A nanobody against an FkbM family methyltransferase

The target is an FkbM family methyltransferase from Paracoccus amoyensis, possibly just one domain of it. The site is mostly helical, with a few loop residues, and mixes hydrophobic side chains with charged ones.

Target sequence: MGNHTVFLGAILGLQGYAIEQDADTYARLVGNIAANDLTDSVRPINAAVGRDFARASGIGGSAQHNSGTRMIHLDRGGDVQVIPLDSLQLKRLDLLKVDVEGFEVACMKGAAITIMRHKPLIIAEAINRQSFDDLVTCLEPLGYRPTRRYNVTPTYLFEAV

Starting nanobody sequence: QVQLVESGGGLVQAGGSLRLSCAASGYTSSIYIMGWYRQAPGKERELVAGIIASGSNTYYADSVKGRFTISRDNAKNTVYLQMNSLKPEDTAVYYCAALPDYSDAGWYWGQGTQVTVSS

Here is the predicted structure of the unmutated complex.
Amino acid sequence: MGNHTVFLGAILGLQGYAIEQDADTYARLVGNIAANDLTDSVRPINAAVGRDFARASGIGGSAQHNSGTRMIHLDRGGDVQVIPLDSLQLKRLDLLKVDVEGFEVACMKGAAITIMRHKPLIIAEAINRQSFDDLVTCLEPLGYRPTRRYNVTPTYLFEAV
Amino acid sequence: QVQLVESGGGLVQAGGSLRLSCAASGYTSSIYIMGWYRQAPGKERELVAGIIASGSNTYYADSVKGRFTISRDNAKNTVYLQMNSLKPEDTAVYYCAALPDYSDAGWYWGQGTQVTVSS
Repeated sequence: MGNHTVFLGAILGLQGYAIEQDADTYARLVGNIAANDLTDSVRPINAAVGRDFARASGIGGSAQHNSGTRMIHLDRGGDVQVIPLDSLQLKRLDLLKVDVEGFEVACMKGAAITIMRHKPLIIAEAINRQSFDDLVTCLEPLGYRPTRRYNVTPTYLFEAV
Repeated sequence: QVQLVESGGGLVQAGGSLRLSCAASGYTSSIYIMGWYRQAPGKERELVAGIIASGSNTYYADSVKGRFTISRDNAKNTVYLQMNSLKPEDTAVYYCAALPDYSDAGWYWGQGTQVTVSS
């Protein structure tokens, strides 16, 4: 199961959501959850994560993509549902991992109440300097600052201070 | 762009109440979250309360839970902060903030309104 969109979790006693926008990857995610006896612990959702409820166009096979990454864009006729994380009304969140090509800030905006309430550790990919600066600008008023960089991919740890 | 104008601050005795308002103008259909921050002299700005556009999901800092209530009137593009049982520790400049819903990563801020709670 790849890192395709957003992983939400509570540490200890895994209870969470796995949200995957790509239908084929979602089908594999559902199979993996069942095969590992996690059906009662992990709820799979076939959606993209963004700021608001919307529709988007797909869509695996972006011209710029290496394997395991995808880009989407908003499209009223699209076949991908976009949901905000705040719509899940989570009771606990210890870790928010965001691996959404080009949608990282939109994801954070749709999660702002969840982030304010639970102050999770945030792991986010920022492919370039502008994406990193945008994440800092978005998260700083929520009380976050970047504390680590992982050079294998440009992935950053943000912590509430 | 979005402009935010706060009102309703002033001087009040401990135990009293104030209601802050923040009117948003400009392209307000792009606002997803509005909230209140405060900054006391010599302190860092802190988040007090937040509310999403639908009004169904709210946040309160622990220091104000049960005393402050945030609400939103989307027809007027206005967010309110009802502050009850005020304490001297609530003395601060209160700022309205909005997080827009388009690709811009920035927050919009009001100029602030002073709240002073005398003992």

All structures and binding effects here are computed estimates, and none has been checked by experiment. Residues are numbered sequentially along each chain, not by an antibody scheme.

In the starting model, the binder's CDR1 lies near target Asp86 and Gly110, CDR2 covers Ile113, Met116 and Arg117, and CDR3 runs past Arg51 and Lys109 to Pro141.

Design 1. Ile33Leu replaces a CDR1 residue that rests against target Ile113 and Met116. Against the target, the variant is predicted to perform better than the starting design, and it becomes the running best. Leu33 touches only Ile113 in this model, so the contacts do not explain the gain, though leucine's different branching may fit more comfortably.

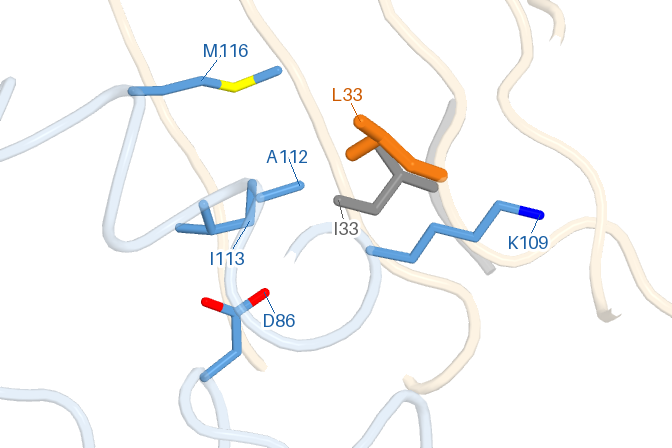
Ile33Leu, with the old side chain in gray, the new one in orange and target residues, including Ile113 and Met116, in blue. Dashes in these pictures mark polar contacts in a single prediction; the text counts only contacts that most of the models share.

Design 2. Tyr32Gln replaces a CDR1 tyrosine that hydrogen-bonds to target Asp86 and lies against Lys109 and Gly110. The modeled complex is likely looser than with the running best, so Tyr32 stays. Gln32 touches only target Arg51, which suggests that a flexible amide cannot stand in for a ring carrying a hydroxyl.

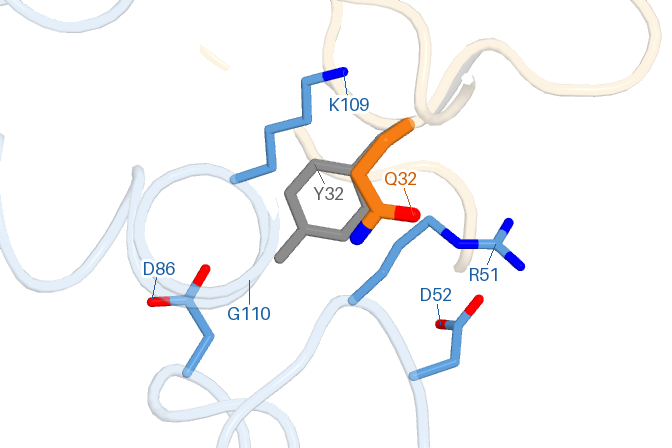
Tyr32Gln with target Arg51, Asp86, Lys109 and Gly110.

Design 3. Ile52Leu + Asn57Asp changes two CDR2 residues that touch target Ile113. Binder Asn57 also hydrogen-bonds to target Arg117 and the Asp86 backbone. Set against the running best, the variant is a stronger predicted binder, and both replacements are carried forward. Both new residues still touch Ile113, and Asp57 forms a salt bridge with Arg117 while losing the backbone bond. The charge pair is a plausible cause, but neither replacement is tested alone.

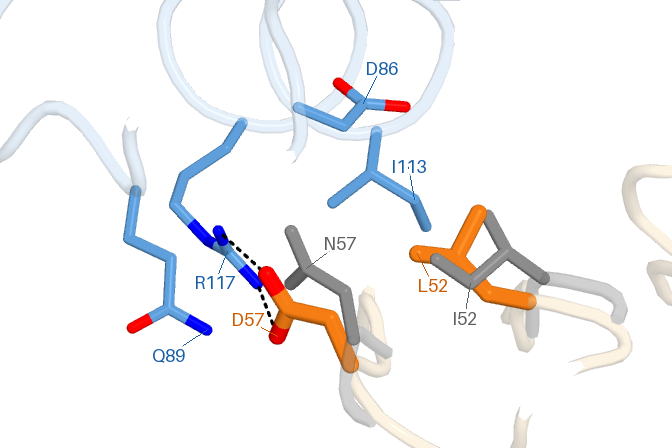
Ile52Leu + Asn57Asp with target Asp86, Ile113 and Arg117.

Design 4. Consider Tyr32Phe, where the tyrosine touches target Arg51, Lys109 and Gly110 and hydrogen-bonds to Asp86 and the Gly110 backbone. The replacement is predicted to hurt binding greatly and is dropped. Phe32 keeps only the Arg51 and Lys109 contacts. Binder Leu33 also loses target Ile113, and binder Asp57 loses its salt bridge and sits near the like-charged target Asp86. The hydroxyl seems to help position more than its own residue.

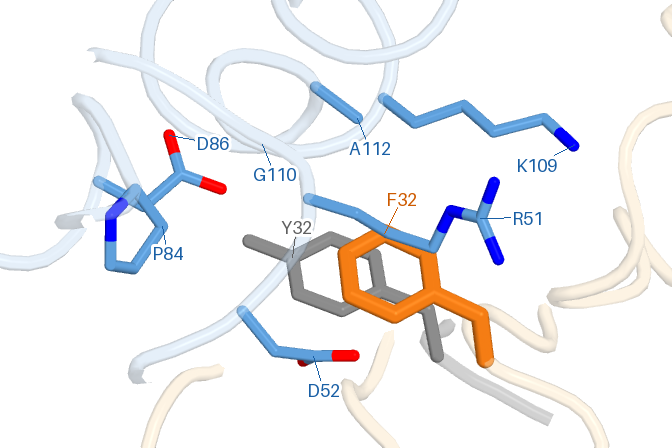
Tyr32Phe with target Arg51, Asp86, Lys109 and Gly110.

Design 5. Ser56Asn + Tyr59Gln alters CDR2, where the serine grazes target Gln89 and the tyrosine lies across Met116 and Arg117 and hydrogen-bonds to Lys119. The variant is predicted to perform far worse than the running best and is set aside. Neither new residue can be placed reliably. Losing the tyrosine's broad contact is the likelier cause, although the two effects cannot be separated.

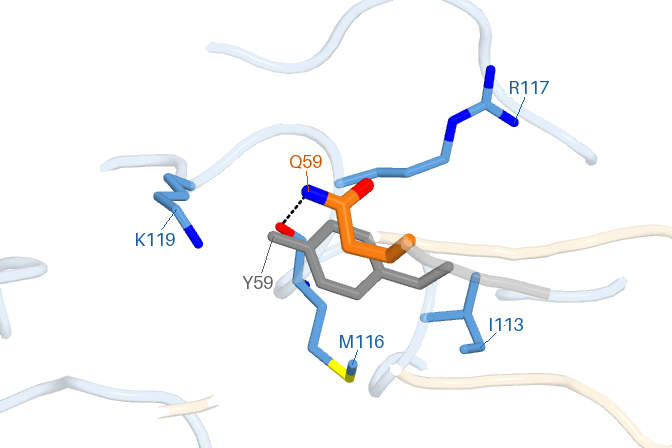
Tyr59Gln with target Met116, Arg117 and Lys119.

Design 6. Tyr32Ala replaces the tyrosine that bonds to target Asp86 and Gly110 and touches Arg51 and Lys109. The modeled complex is likely much looser than with the running best, which stands. Ala32 reaches only Arg51, presumably because a methyl group can neither fill the ring's space nor make its hydrogen bonds.

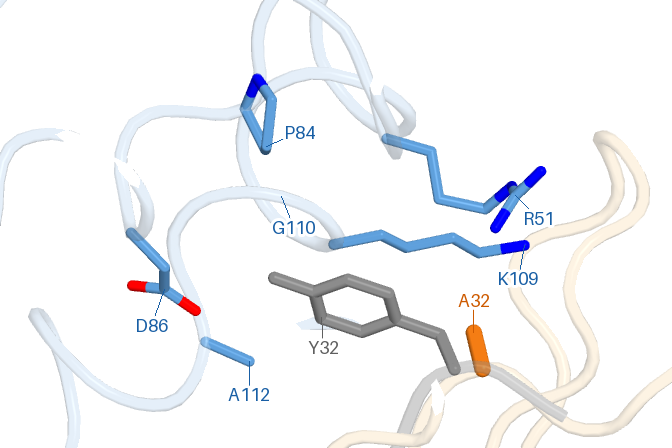
Tyr32Ala with target Arg51, Asp86, Lys109 and Gly110.

Design 7. Tyr32Met + Ser103Thr changes the same tyrosine, along with a CDR3 serine that brushes target Lys109. Set against the running best, the variant is a far weaker predicted binder and is not kept. Met32 touches target Arg51 and Lys109 without hydrogen bonds, and Thr103 has no lasting contact. This fits the idea that hydrophobic bulk is insufficient at position 32, though Thr103 may contribute.

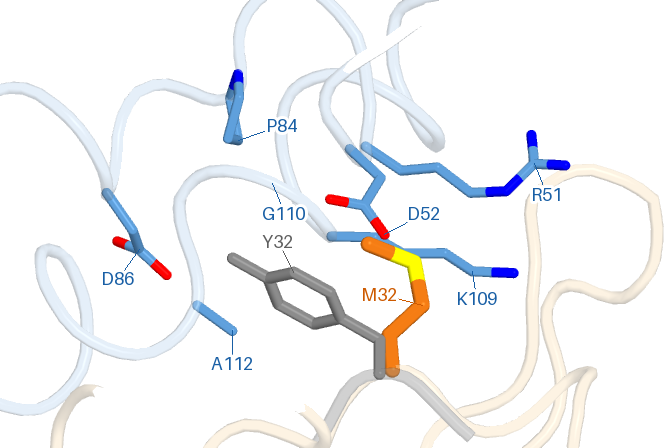
Tyr32Met with target Arg51, Asp86, Lys109 and Gly110.

Design 8. Next is Asp104Ser, at a CDR3 position in marginal contact with target Lys109. It leaves predicted binding about the same, and Asp104 stays. Ser104 makes no consistent contact, so the charge here probably adds little.

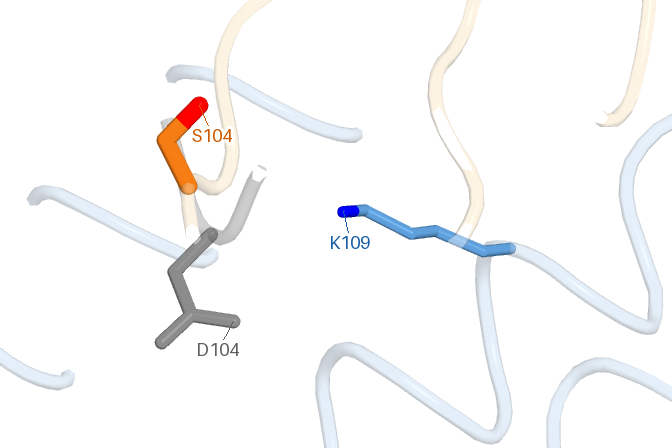
Asp104Ser with target Lys109.

Design 9. Ile51Leu + Asp57Glu changes a CDR2 isoleucine that just reaches target Ile113, and the aspartate that touches Ile113 and pairs with Arg117. The variant is expected to perform worse than the running best and is dropped. Leu51 has no stable target contact, while Glu57 keeps both interactions and also touches and hydrogen-bonds to target Gln89. The contacts do not account for the loss, which could come from either replacement.

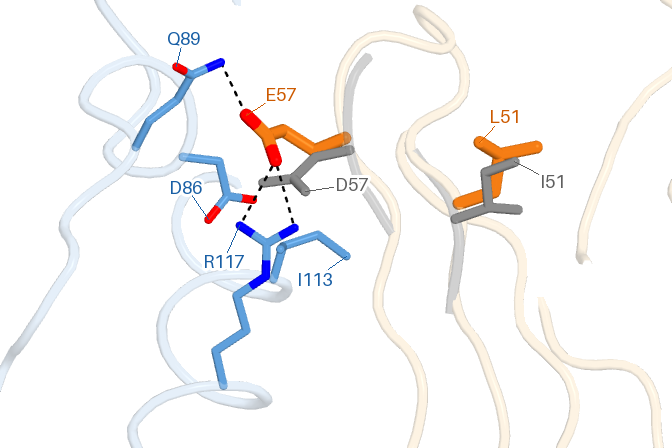
Ile51Leu + Asp57Glu with target Gln89, Ile113 and Arg117.

Design 10. Pro100Gly replaces a CDR3 proline whose backbone hydrogen-bonds to target Lys109. The modeled complex is likely about as tight as with the running best, so Pro100 remains. Gly100 keeps that bond, and both it and binder Ser30 gain backbone bonds to target Arg51. The cost of ordering a more flexible loop may offset these additions.

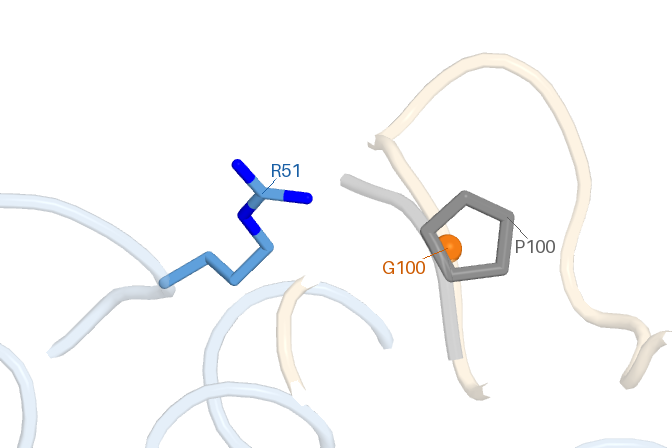
Pro100Gly with target Arg51.

Design 11. Tyr102Asp replaces a CDR3 tyrosine that has no persistent contact with the target. The variant is a stronger predicted binder than the running best and takes its place. Asp102 makes a salt bridge and a backbone hydrogen bond with target Lys109. Binder Ala105 gains contact with target Val105, while binder Tyr32 loses target Arg51. The gain probably comes from turning an idle position into a charge partner for the lysine.

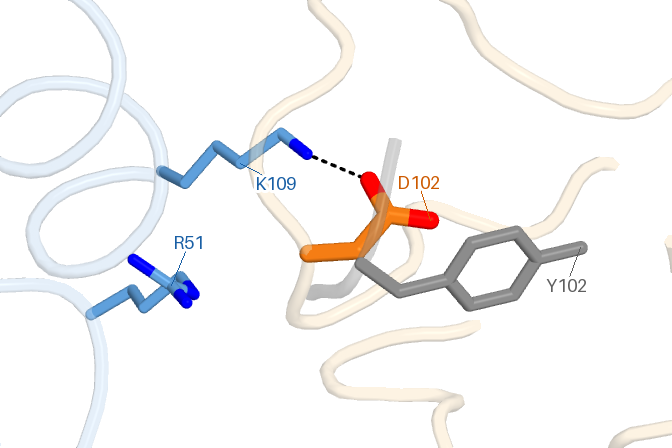
Tyr102Asp with target Arg51 and Lys109.

Design 12. Consider Tyr32Phe + Asp104Ser, where the tyrosine bonds to target Asp86 and Gly110 and the aspartate's backbone now bonds to Lys109. The pair is predicted to hurt binding and is not kept. Ser104 preserves the backbone bond, but Phe32 only rests against target Arg51 and Lys109. Binder Leu33 and Asp101 lose their packing against target Ile113 and Arg51, respectively. The missing hydroxyl is again the likely cause.

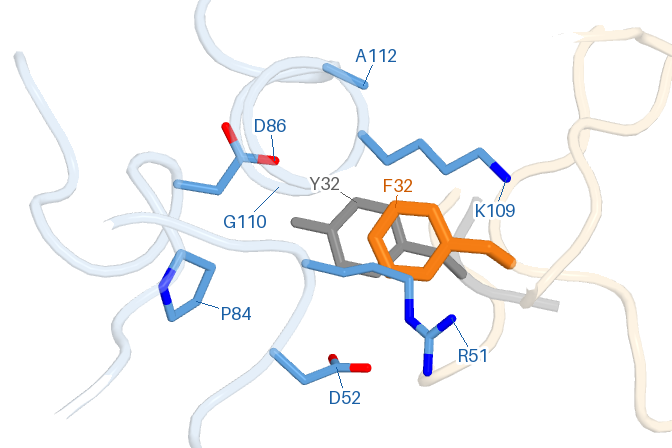
Tyr32Phe with target Arg51, Asp86, Lys109 and Gly110.

Design 13. Tyr32Phe is now made alone, removing the hydroxyl from the tyrosine that bonds to target Asp86 and Gly110. The variant is predicted to perform far worse than the running best, which is retained. Phe32 touches target Arg51 and Lys109 without hydrogen bonds, and binder Leu33 again loses target Ile113. The hydroxyl appears to matter even with Asp102 in the binder. The contacts do not explain why the loss is larger than in design 12.

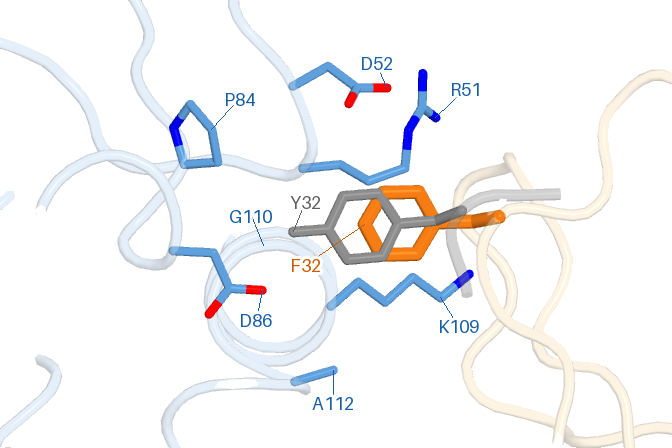
Tyr32Phe among target Arg51, Pro84, Asp86, Lys109 and Gly110.

Design 14. Ile51Met + Pro100Ala changes the isoleucine that skims target Ile113 and the proline whose backbone bonds to Lys109. The modeled complex is likely little different from that of the running best, and neither replacement is adopted. Met51 remains peripheral and Ala100 keeps the bond, consistent with a backbone interaction that does not need proline.

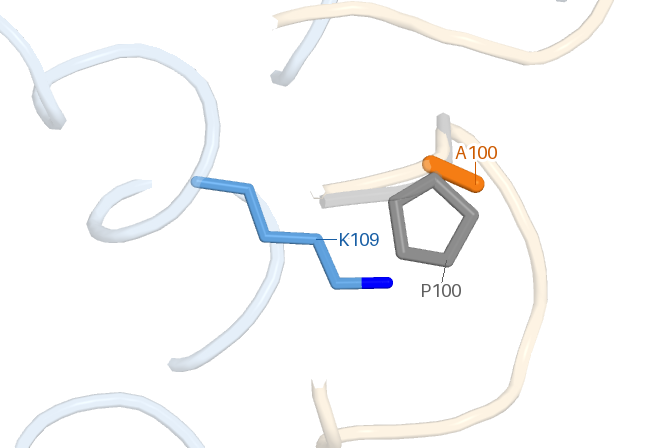
Pro100Ala with target Lys109.

Design 15. Leu99Ser replaces a CDR3 leucine that lies against target Lys109. Set against the running best, the variant is a much weaker predicted binder, so Leu99 stays. Ser99 scarcely reaches the lysine. Binder Tyr32 now touches target Arg51 and loses its bond to Asp86 and its contacts with Gly110. The leucine may both cover the lysine's aliphatic chain and help keep the tyrosine seated.

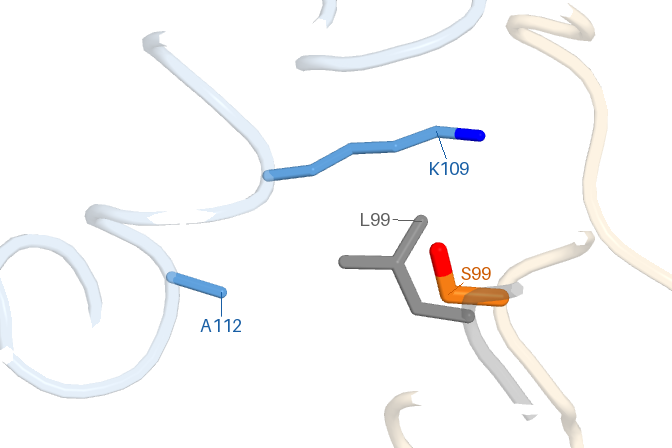
Leu99Ser with target Lys109 and Ala112.

Design 16. Take Trp107Met, at a CDR3 tryptophan that sits against target Pro141 and Leu142 and hydrogen-bonds to the Cys138 backbone. It is predicted to hurt binding severely and is discarded. The model gives no dependable placement for Met107. Methionine lacks the indole's flat surface and hydrogen-bond donor, and either loss could matter.

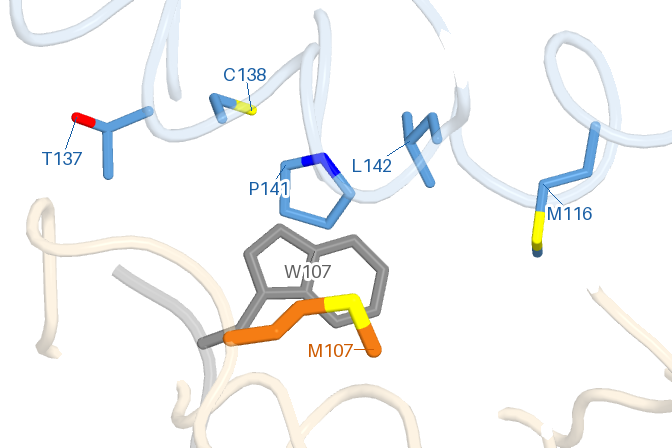
Trp107Met with target Cys138, Pro141 and Leu142.

The overall best is design 11, which carries Ile33Leu + Ile52Leu + Asn57Asp + Tyr102Asp. It is predicted to bind far better than the starting design, with moderate confidence in the modeled interface.

Final sequence: QVQLVESGGGLVQAGGSLRLSCAASGYTSSIYLMGWYRQAPGKERELVAGILASGSDTYYADSVKGRFTISRDNAKNTVYLQMNSLKPEDTAVYYCAALPDDSDAGWYWGQGTQVTVSS

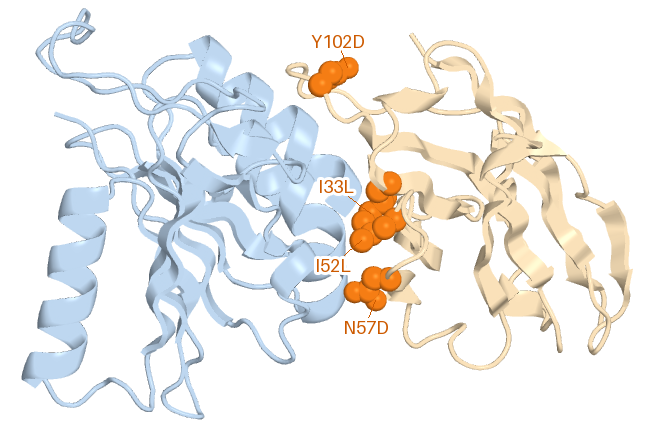
The final complex, with the target in pale blue, the binder in pale orange and side chains that differ from the start as orange spheres.

Against this target, the predictions favor a binder anchored by Tyr32, whose ring meets target Lys109 and Gly110 and which hydrogen-bonds to Asp86 and the Gly110 backbone. They also favor hydrophobic Leu99 beside target Lys109, aromatic Trp107 against Pro141 and Leu142 and, less certainly, Tyr59 over Met116 and Arg117.

Around these anchors, the models prefer leucines at binder positions 33 and 52 against target Ile113, and aspartates at 57 and 102 opposite target Arg117 and Lys109. The support for Leu52 and Asp57 comes from their joint replacement. Binder positions 100 and 104, which bond through the backbone, tolerate the small residues tried.

The predictions argue against replacing Tyr32, even with phenylalanine, and against shrinking the other anchors. Extra hydrogen bonds alone do not guarantee better predicted binding.